Engineer: The surface at issue lies on a ChrR-like cupin domain-containing protein from Alphaproteobacteria. It is a largely nonpolar patch made of strands, nearby loops and part of a helix, with several acidic side chains among them. A nanobody covers it.
Target: MKTYPFDDRAIAWRTIDGFDHASYAILSVDEHARIVDLLLKFAANERVALHRHGADYRTLVLQGELRIYRPDGTLKEVRPVGSYVAGRAGGEPHTEGGGDQDAIVYFTNRNIDGPIYEILDEDHTVVATFGLPEFQALYNAQAEAVA
Starting nanobody: QVQLVESGGGLVQAGGSLRLSCAASGRFLRQMAMGWFRQAPGKEREIVGAIAPFSDTTYYADSVRGRVTISRDYAQNTVYLQMNSLKPEDTAVYYCAALPSFADDEEELRKRVVYWGQGTQVTVSS

A model of the two together, with the target as the first chain:
């Protein structure tokens, strides 16, 4: 059996304090088109913070498998490598993480009108949001560090 | 859960300066917008200013513009309000606030506050 793993060695992965078990690389922020494209790497056997999507999105799993969990921790869905999903804003909160290996996933967030991600605490209070201004600031910070 | 504790209030002469501090703790704090509000007796709580996460973009109410500066020390998890050229009408209880996101509009900022501090009294004598 021949495999061609996704090679991420040229990607400068970044993290955000308080959002354990994932790293990101923002590929583009297009304020005119209201589109944000990024890569996320989800740690194997871990789960990110509880969140809800505020914008429509598309995902493509590039490496490993993405496991989606309900807020109560039960497994909802497994998306193996090559899986494409079109998601809509306003769904139920969830968490996700990698399988037995890290998962690398391409996300394109579209039709952005307000938050892209709403981060929830254990009481389901929205405690942080990431929209175009936040992604633009993070994207600009990536460019400064690459030099 | 976020906790906010203000300090640095007190009595100051008109024309003087005062620096308020807000010690903040919480898991997502560094990604939240932070703000300062004030409330004089018999009035509604009003925005003084706010600072965005990441970019540190600021907003200031017209009544204080040019006289105050909000800054943020991420290493110490502290937000500051530097107030200069103080006037008696600046007398109020000053509150630190945490919000999920920044806005440059007072009504949106007030609506978005999810955590308040307990407040610190500032009294400006003439």
């Amino acid at each position: 059996m021949k495999t061609y793993p996704f090679d991420d060695r040229a990607i400068a992965w970044r993290t955000i304090d308080g959002f354990d078990h994932a790293s990101y690389a923002i590929l583009s922020v297009d304020e005119h088109a209201r589109i944000v494209d990024l890569l996320l790497k989800f740690a194997a056997n871990e789960r990110v913070a509880l969140h809800r999507h505020g914008a429509d999105y598309r995902t493509l799993v590039l490496q490993g498998e993405l496991r989606i969990y309900r807020p109560d921790g039960t497994l909802k869905e497994v998306r193996p490598v090559g899986s494409y999903v079109a998601g809509r804003a306003g769904g139920e909160p969830h968490t996700e993480g990698g399988g037995d290996q890290d998962a690398i996933v391409y996300f394109t967030n579209r039709n952005i009108d307000g938050p892209i991600y709403e981060i929830l605490d254990e009481d389901h209070t929205v405690v942080a949001t990431f929209g175009l201004p936040e992604f633009q600031a993070l994207y600009n910070a990536q460019a400064e560090a690459v030099a | 859960q976020v906790q906010l504790v203000e300090s640095g209030g007190g009595l100051v002469q008109a024309g003087g300066s005062l620096r308020l501090s807000c010690a903040a703790s919480g898991r997502f704090l560094r990604q939240m917008a932070m703000g300062w509000f004030r409330q004089a007796p018999g009035k509604e709580r009003e925005i003084v200013g706010a600072i965005a996460p990441f970019s540190d973009t600021t907003y200031y109410a017209d009544s204080v513009r040019g006289r105050v500066t909000i800054s943020r020390d991420y290493a110490q998890n502290t937000v500051y309000l530097q107030m200069n050229s103080l006037k008696p009408e600046d007398t109020a209880v000053y509150y630190c606030a945490a919000l999920p996101s920044f806005a440059d509009d007072e009504e949106e900022l007030r609506k978005r506050v999810v955590y308040w501090g307990q407040g610190t009294q500032v009294t400006v004598s003439s």
Residues are counted sequentially along each chain, not by an antibody scheme. What holds the starting complex together?

Analyst: No binding has been measured for anything discussed here; every structure and every effect is computed. In the starting model, all three binder loops take part. In CDR1, Phe28 packs on the target's Phe19, Ala49, Ile119 and Val127, and Arg30 forms a salt bridge with Asp17. In CDR2, Phe54 lies against Phe130, Glu134 and Leu138. In CDR3, Pro100 packs on Val126, Val127 and Ala128 and pairs backbone to backbone with Thr129, while Tyr115 packs on Val127 and hydrogen-bonds to Asp121.

Engineer: Take Arg30Asn first. Binder Arg30 packs on the target's Asp17 and pairs with its charge. What happens when asparagine replaces it?

Analyst: The predicted effect is positive, and plainly so; Asn30 enters the parent sequence. Yet Asn30 makes only slight contact with Asp17, and neighboring Gln31 loses its hydrogen bond to the Asp17 backbone. The one visible gain is that binder Phe54 now also packs on Ile16. The contacts don't really explain the improvement.

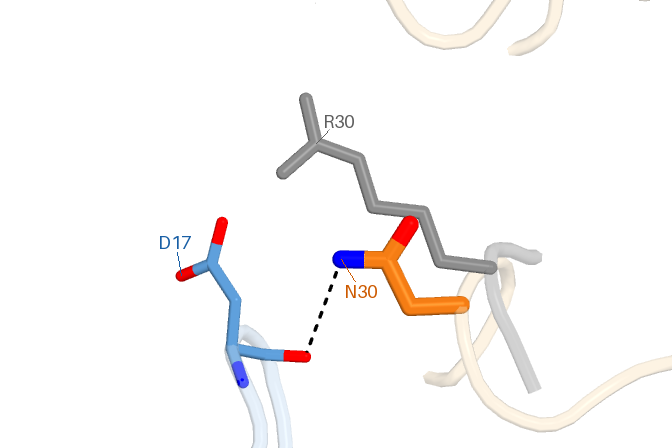
Arg30Asn in close-up, with the old side chain in gray, the new one in orange and the target's Asp17 in blue. The close-ups each come from a single predicted structure, whose polar contacts are dashed; some don't hold up in repeat predictions, and the text doesn't count them.

Engineer: Next is Pro100Thr in CDR3. Pro100 packs on the target's Val126, Val127 and Ala128, and its backbone bonds to that of Thr129.

Analyst: This mutation is computed to be favorable, again by a plain margin, and it joins the parent sequence. Thr100 keeps every one of those contacts. The gains are next door: binder Ser101 now hydrogen-bonds to Thr129, and binder Val114 packs on Val127. Those added contacts probably account for the benefit.

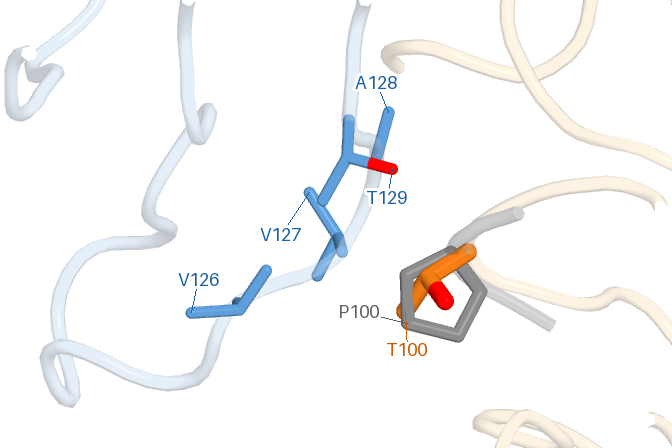
Pro100Thr beside the target's Val126, Val127, Ala128 and Thr129.

Engineer: Now a double mutant, Ser55Val with Ser101His. Ser55, in CDR2, only grazes the target's Ala137, while Ser101 hydrogen-bonds to Thr129.

Analyst: Together they are predicted to be highly damaging, so the parent sequence stays as it is. That is not obvious from the model: Val55 packs on Ala137, and His101 keeps the bond to Thr129. The contacts give no reason, and the pair cannot be split to assign blame.

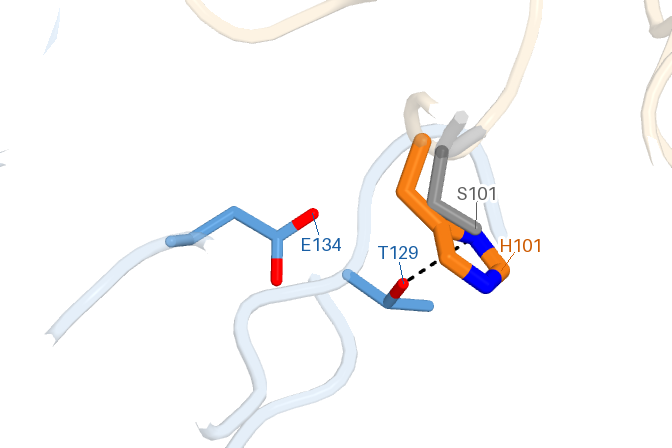
Ser101His, shown with the target's Thr129 and Glu134.

Engineer: What about Tyr115Lys? In the parent sequence, Tyr115 packs on the target's Val127, and in the starting model it also bonds to Asp121.

Analyst: The predicted effect is strongly negative, and the mutation is dropped. The modelled complex is too uncertain to say where Lys115 goes. A likely reason is the loss of the aromatic ring against Val127; a flexible, charged chain is a poor substitute there, even with an acidic residue close by.

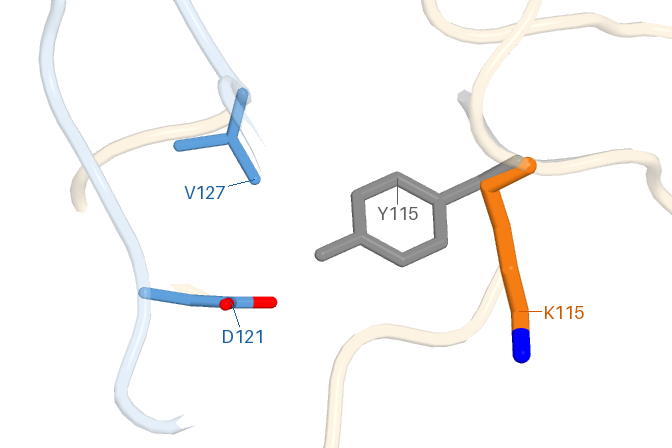
Tyr115Lys laid onto the earlier design's pose, with the target's Asp121 and Val127.

Engineer: Another double mutant: Asn30Lys and Thr100Val. Asn30 has only slight contact with the target's Asp17. Thr100 packs on Val126, Val127 and Ala128 and pairs with the Thr129 backbone.

Analyst: The combination is computed to be unfavorable, plainly though not drastically, and the parent sequence is retained. Lys30 does form a salt bridge with Asp17, and Val100 keeps all of threonine's contacts. However, binder Ser101 loses its bond to Thr129, and Val114 its packing on Val127. Those losses may explain the result, but neither mutation can be singled out.

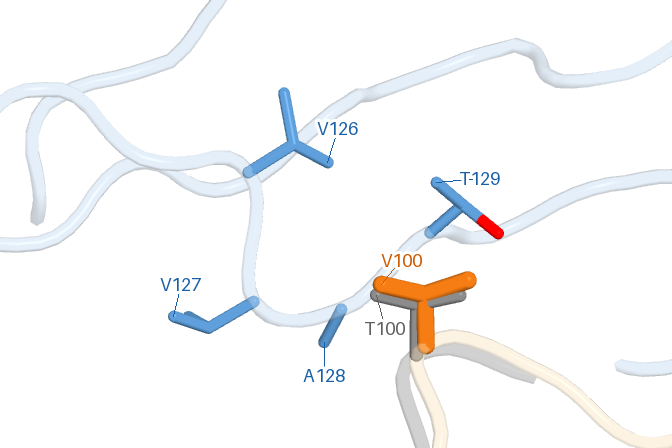
Thr100Val beside the target's Val126, Val127, Ala128 and Thr129.

Engineer: Consider Phe54Ser with Phe102Arg. Phe54 packs on the target's Ile16, Phe130, Glu134 and Leu138; Phe102, in CDR3, has slight contact with Glu134.

Analyst: This mutant is predicted to be severely damaging and goes no further. Neither new side chain can be placed with confidence. Serine is too small and polar to replace a phenylalanine among nonpolar residues, which is a plausible cause, but the share owed to Arg102 is unknown.

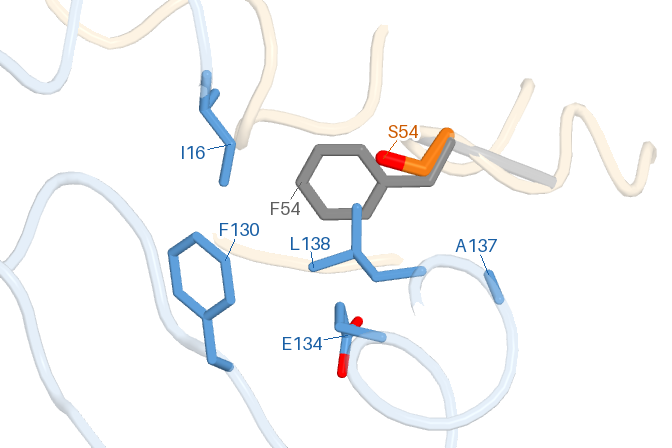
Phe54Ser laid onto the earlier design's pose, with the target's Ile16, Phe130, Glu134, Ala137 and Leu138.

Engineer: Then Phe54Tyr alone. It keeps the ring that touches Ile16, Phe130, Glu134 and Leu138, and adds a hydroxyl.

Analyst: Computed to be highly unfavorable, it leaves the parent sequence unchanged. Tyr54 still packs on Ile16, Phe130 and Leu138, and only the contact with Glu134 disappears. The drop looks large for so small a change in contacts. One possible reason is that the added polar group is unwelcome in mostly nonpolar surroundings.

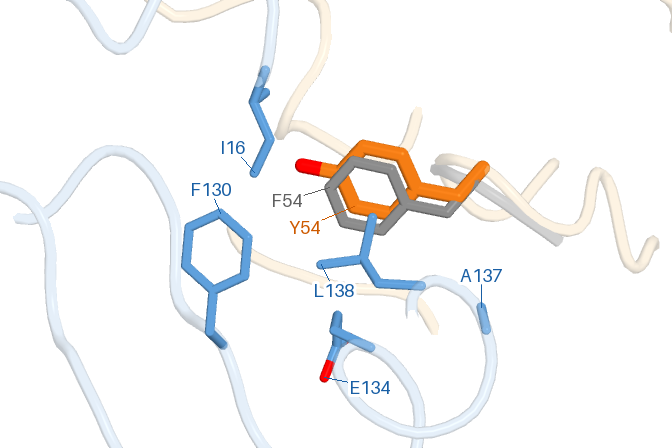
Phe54Tyr among the target's Ile16, Phe130, Glu134, Ala137 and Leu138.

Engineer: Thr100Ile and Tyr115Gln come as a pair. Thr100 has its packing on Val126, Val127 and Ala128 and its backbone bond to Thr129; Tyr115 packs on Val127.

Analyst: The predicted effect is negative, and large. The parent sequence stands. No reliable placement emerges for either residue. Glutamine, like lysine, lacks the aromatic ring of Tyr115, which may be part of the problem; what Ile100 contributes remains open.

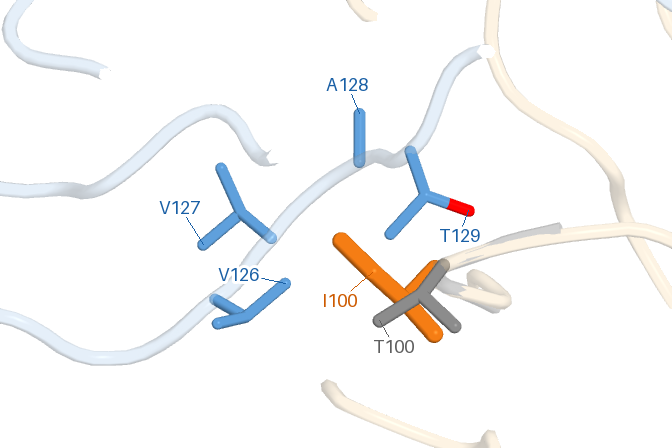
Thr100Ile laid onto the earlier design's pose, with the target's Val126, Val127, Ala128 and Thr129.

Engineer: Back to position 54 with Phe54Val. The phenylalanine touches Ile16, Phe130, Glu134 and Leu138. Can a smaller nonpolar side chain do its job?

Analyst: It is predicted to be tolerated, with essentially no change, so Phe54 stays in the parent sequence. Val54 packs on Ala137 and Leu138 instead, and binder Phe28 picks up Phe19. Valine reaches fewer target residues but remains nonpolar, which probably helps it pass.

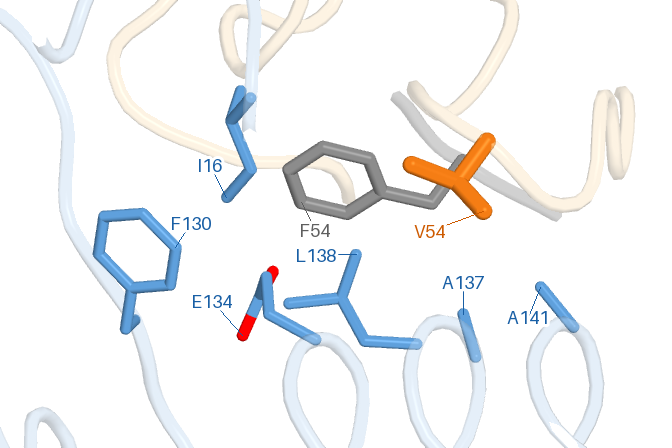
Phe54Val with the target's Ile16, Phe130, Glu134, Ala137, Leu138 and Ala141.

Engineer: Next, Asn30His together with Ser55Tyr. In the parent sequence, Asn30 makes slight contact with the target's Asp17, and Ser55 slight contact with Ala137.

Analyst: Neither gain nor loss is predicted, and the parent sequence remains. His30 now packs on Asp17, while Tyr55 packs on Glu134 and Ala137 and hydrogen-bonds to Glu134. More contacts, then, bring no computed advantage, and the model doesn't show why.

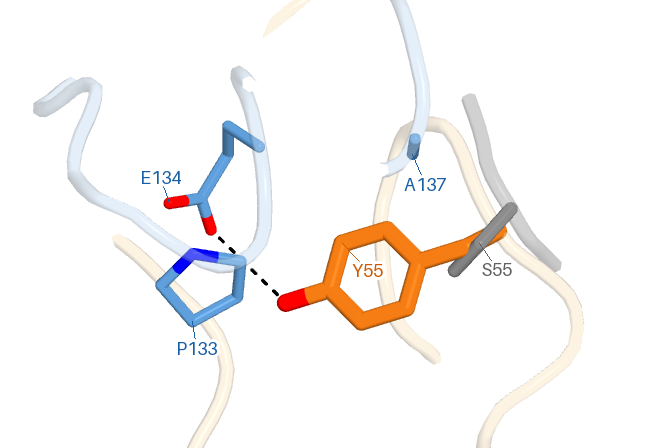
Ser55Tyr beside the target's Pro133, Glu134 and Ala137.

Engineer: Two CDR1 neighbors change at once: Asn30Ser and Gln31Met. Asn30 has that slight contact with Asp17, and Gln31 packs on the target's Phe130.

Analyst: This pair is predicted to be advantageous, by a plain margin, and both mutations enter the parent sequence. Ser30 packs on Asp17 and hydrogen-bonds to its backbone. Met31 packs on Phe19, Ala128 and Phe130. A nonpolar side chain suits those neighbors better than glutamine does, a likely contribution, though the two effects are not separated.

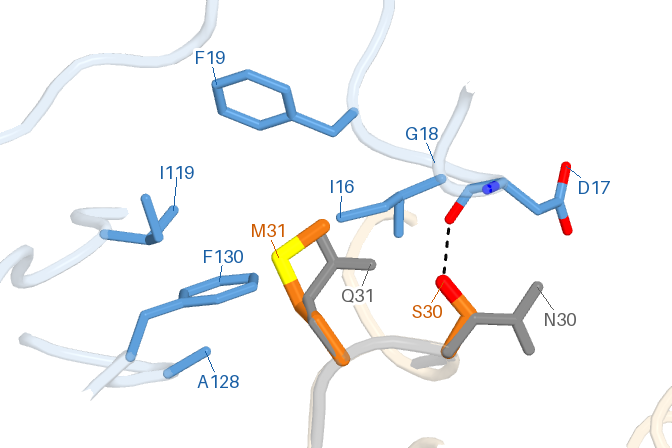
Asn30Ser and Gln31Met with the target's Ile16, Asp17, Gly18, Phe19, Ile119, Ala128 and Phe130.

Engineer: Thr100Met returns to CDR3. Thr100 packs on Val126, Val127 and Ala128, with the backbone bond to Thr129.

Analyst: No real change is computed, and Thr100 is kept. Met100 holds on to Val126, Ala128 and the backbone bond but gives up Val127. Since methionine is also comfortable against nonpolar residues, that may offset the lost contact.

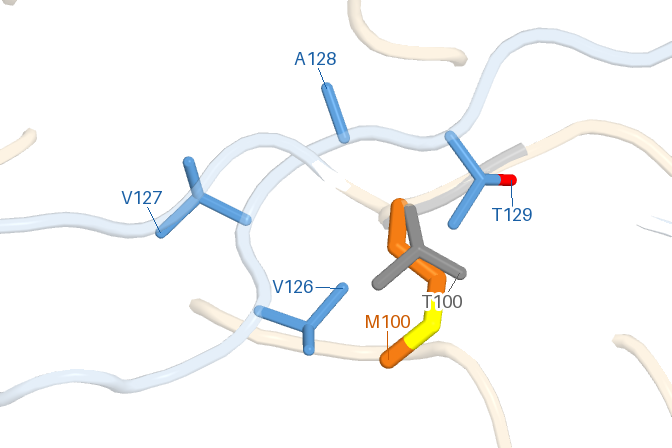
Thr100Met beside the target's Val126, Val127, Ala128 and Thr129.

Engineer: Ser30Thr is a small step. Ser30 packs on Asp17 and hydrogen-bonds to its backbone.

Analyst: The mutation is predicted to be tolerated, no better and no worse, so serine stays. Thr30 repeats both contacts, as expected from a side chain with the same hydroxyl. Binder Met31 loses its packing on Ala128, without visible cost.

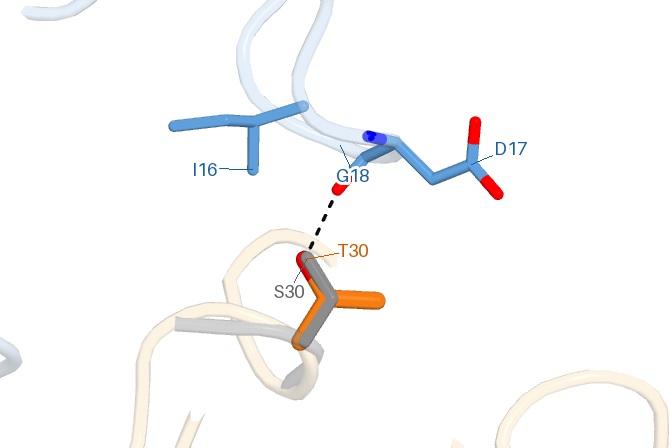
Ser30Thr with the target's Ile16, Asp17 and Gly18.

Engineer: And Phe28Tyr? Phe28 packs on the target's Ala49, Ile119, Asp121 and Val127.

Analyst: The predicted effect is neutral, and the parent sequence keeps Phe28. Tyr28 packs on the same four residues, so the aromatic ring appears to be what matters. Binder Arg27 gains a salt bridge with Glu122, but with no net benefit.

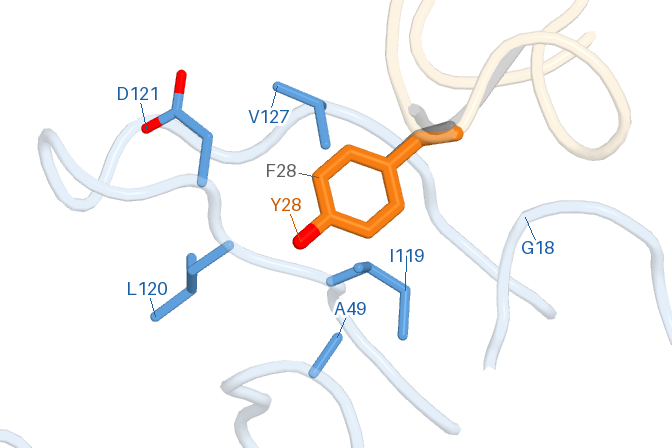
Phe28Tyr among the target's Gly18, Ala49, Ile119, Leu120, Asp121 and Val127.

Engineer: Ser30Arg puts back the residue the starting design had. Ser30 currently packs on Asp17 and bonds to its backbone.

Analyst: It is computed to be neither favorable nor unfavorable, and Ser30 remains. Arg30 exchanges the backbone hydrogen bond for a salt bridge with Asp17. The two interactions seem roughly interchangeable here.

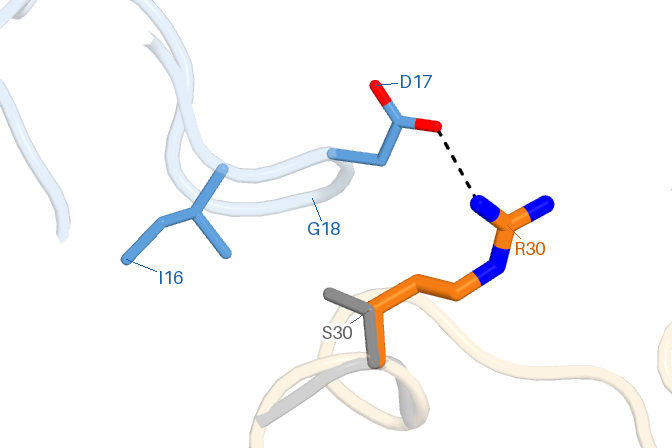
Ser30Arg with the target's Ile16, Asp17 and Gly18.

Engineer: Which design stands at the end?

Analyst: The parent sequence carrying Arg30Ser, Gln31Met and Pro100Thr. Its predicted improvement over the starting design is large, and its modelled interface is confident.
Final nanobody: QVQLVESGGGLVQAGGSLRLSCAASGRFLSMMAMGWFRQAPGKEREIVGAIAPFSDTTYYADSVRGRVTISRDYAQNTVYLQMNSLKPEDTAVYYCAALTSFADDEEELRKRVVYWGQGTQVTVSS

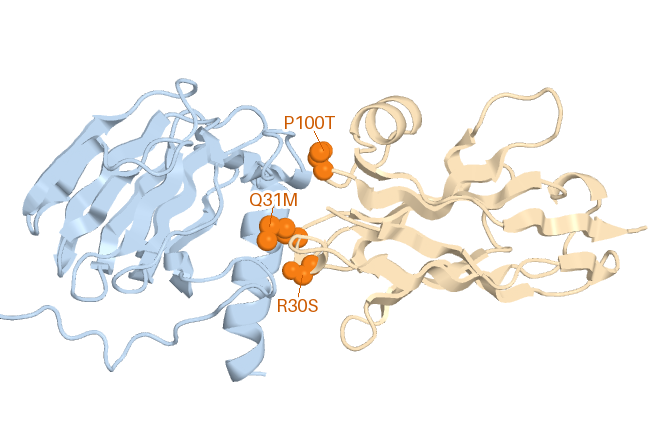
The whole final complex, with the target in pale blue, the nanobody in pale orange and the side chains that differ from the start as orange spheres.

Engineer: So what does this target want from a binder?

Analyst: The predictions favor nonpolar side chains across the center of the interface. Position 54 needs phenylalanine or valine against the helix; tyrosine is predicted to be damaging, and serine is suspect, though tested only alongside Phe102Arg. Position 28 takes either phenylalanine or tyrosine. Methionine at 31 suits Phe19, Ala128 and Phe130, but its benefit is known only together with Ser30.

In CDR3, threonine at 100 is favored over proline, and methionine matches it. Valine and isoleucine there appear only in unfavorable pairs, so their own effects are uncertain. Tyr115 is best kept: lysine is damaging alone, and glutamine is part of a damaging pair.

Position 30, facing Asp17, is more forgiving. Serine, threonine and arginine come out alike beside Met31, so a salt bridge is not essential. Ser55 and Ser101 call for caution, because changing both at once is strongly unfavorable for reasons the contacts don't reveal. Above all, adding contacts is no guarantee of better predicted binding.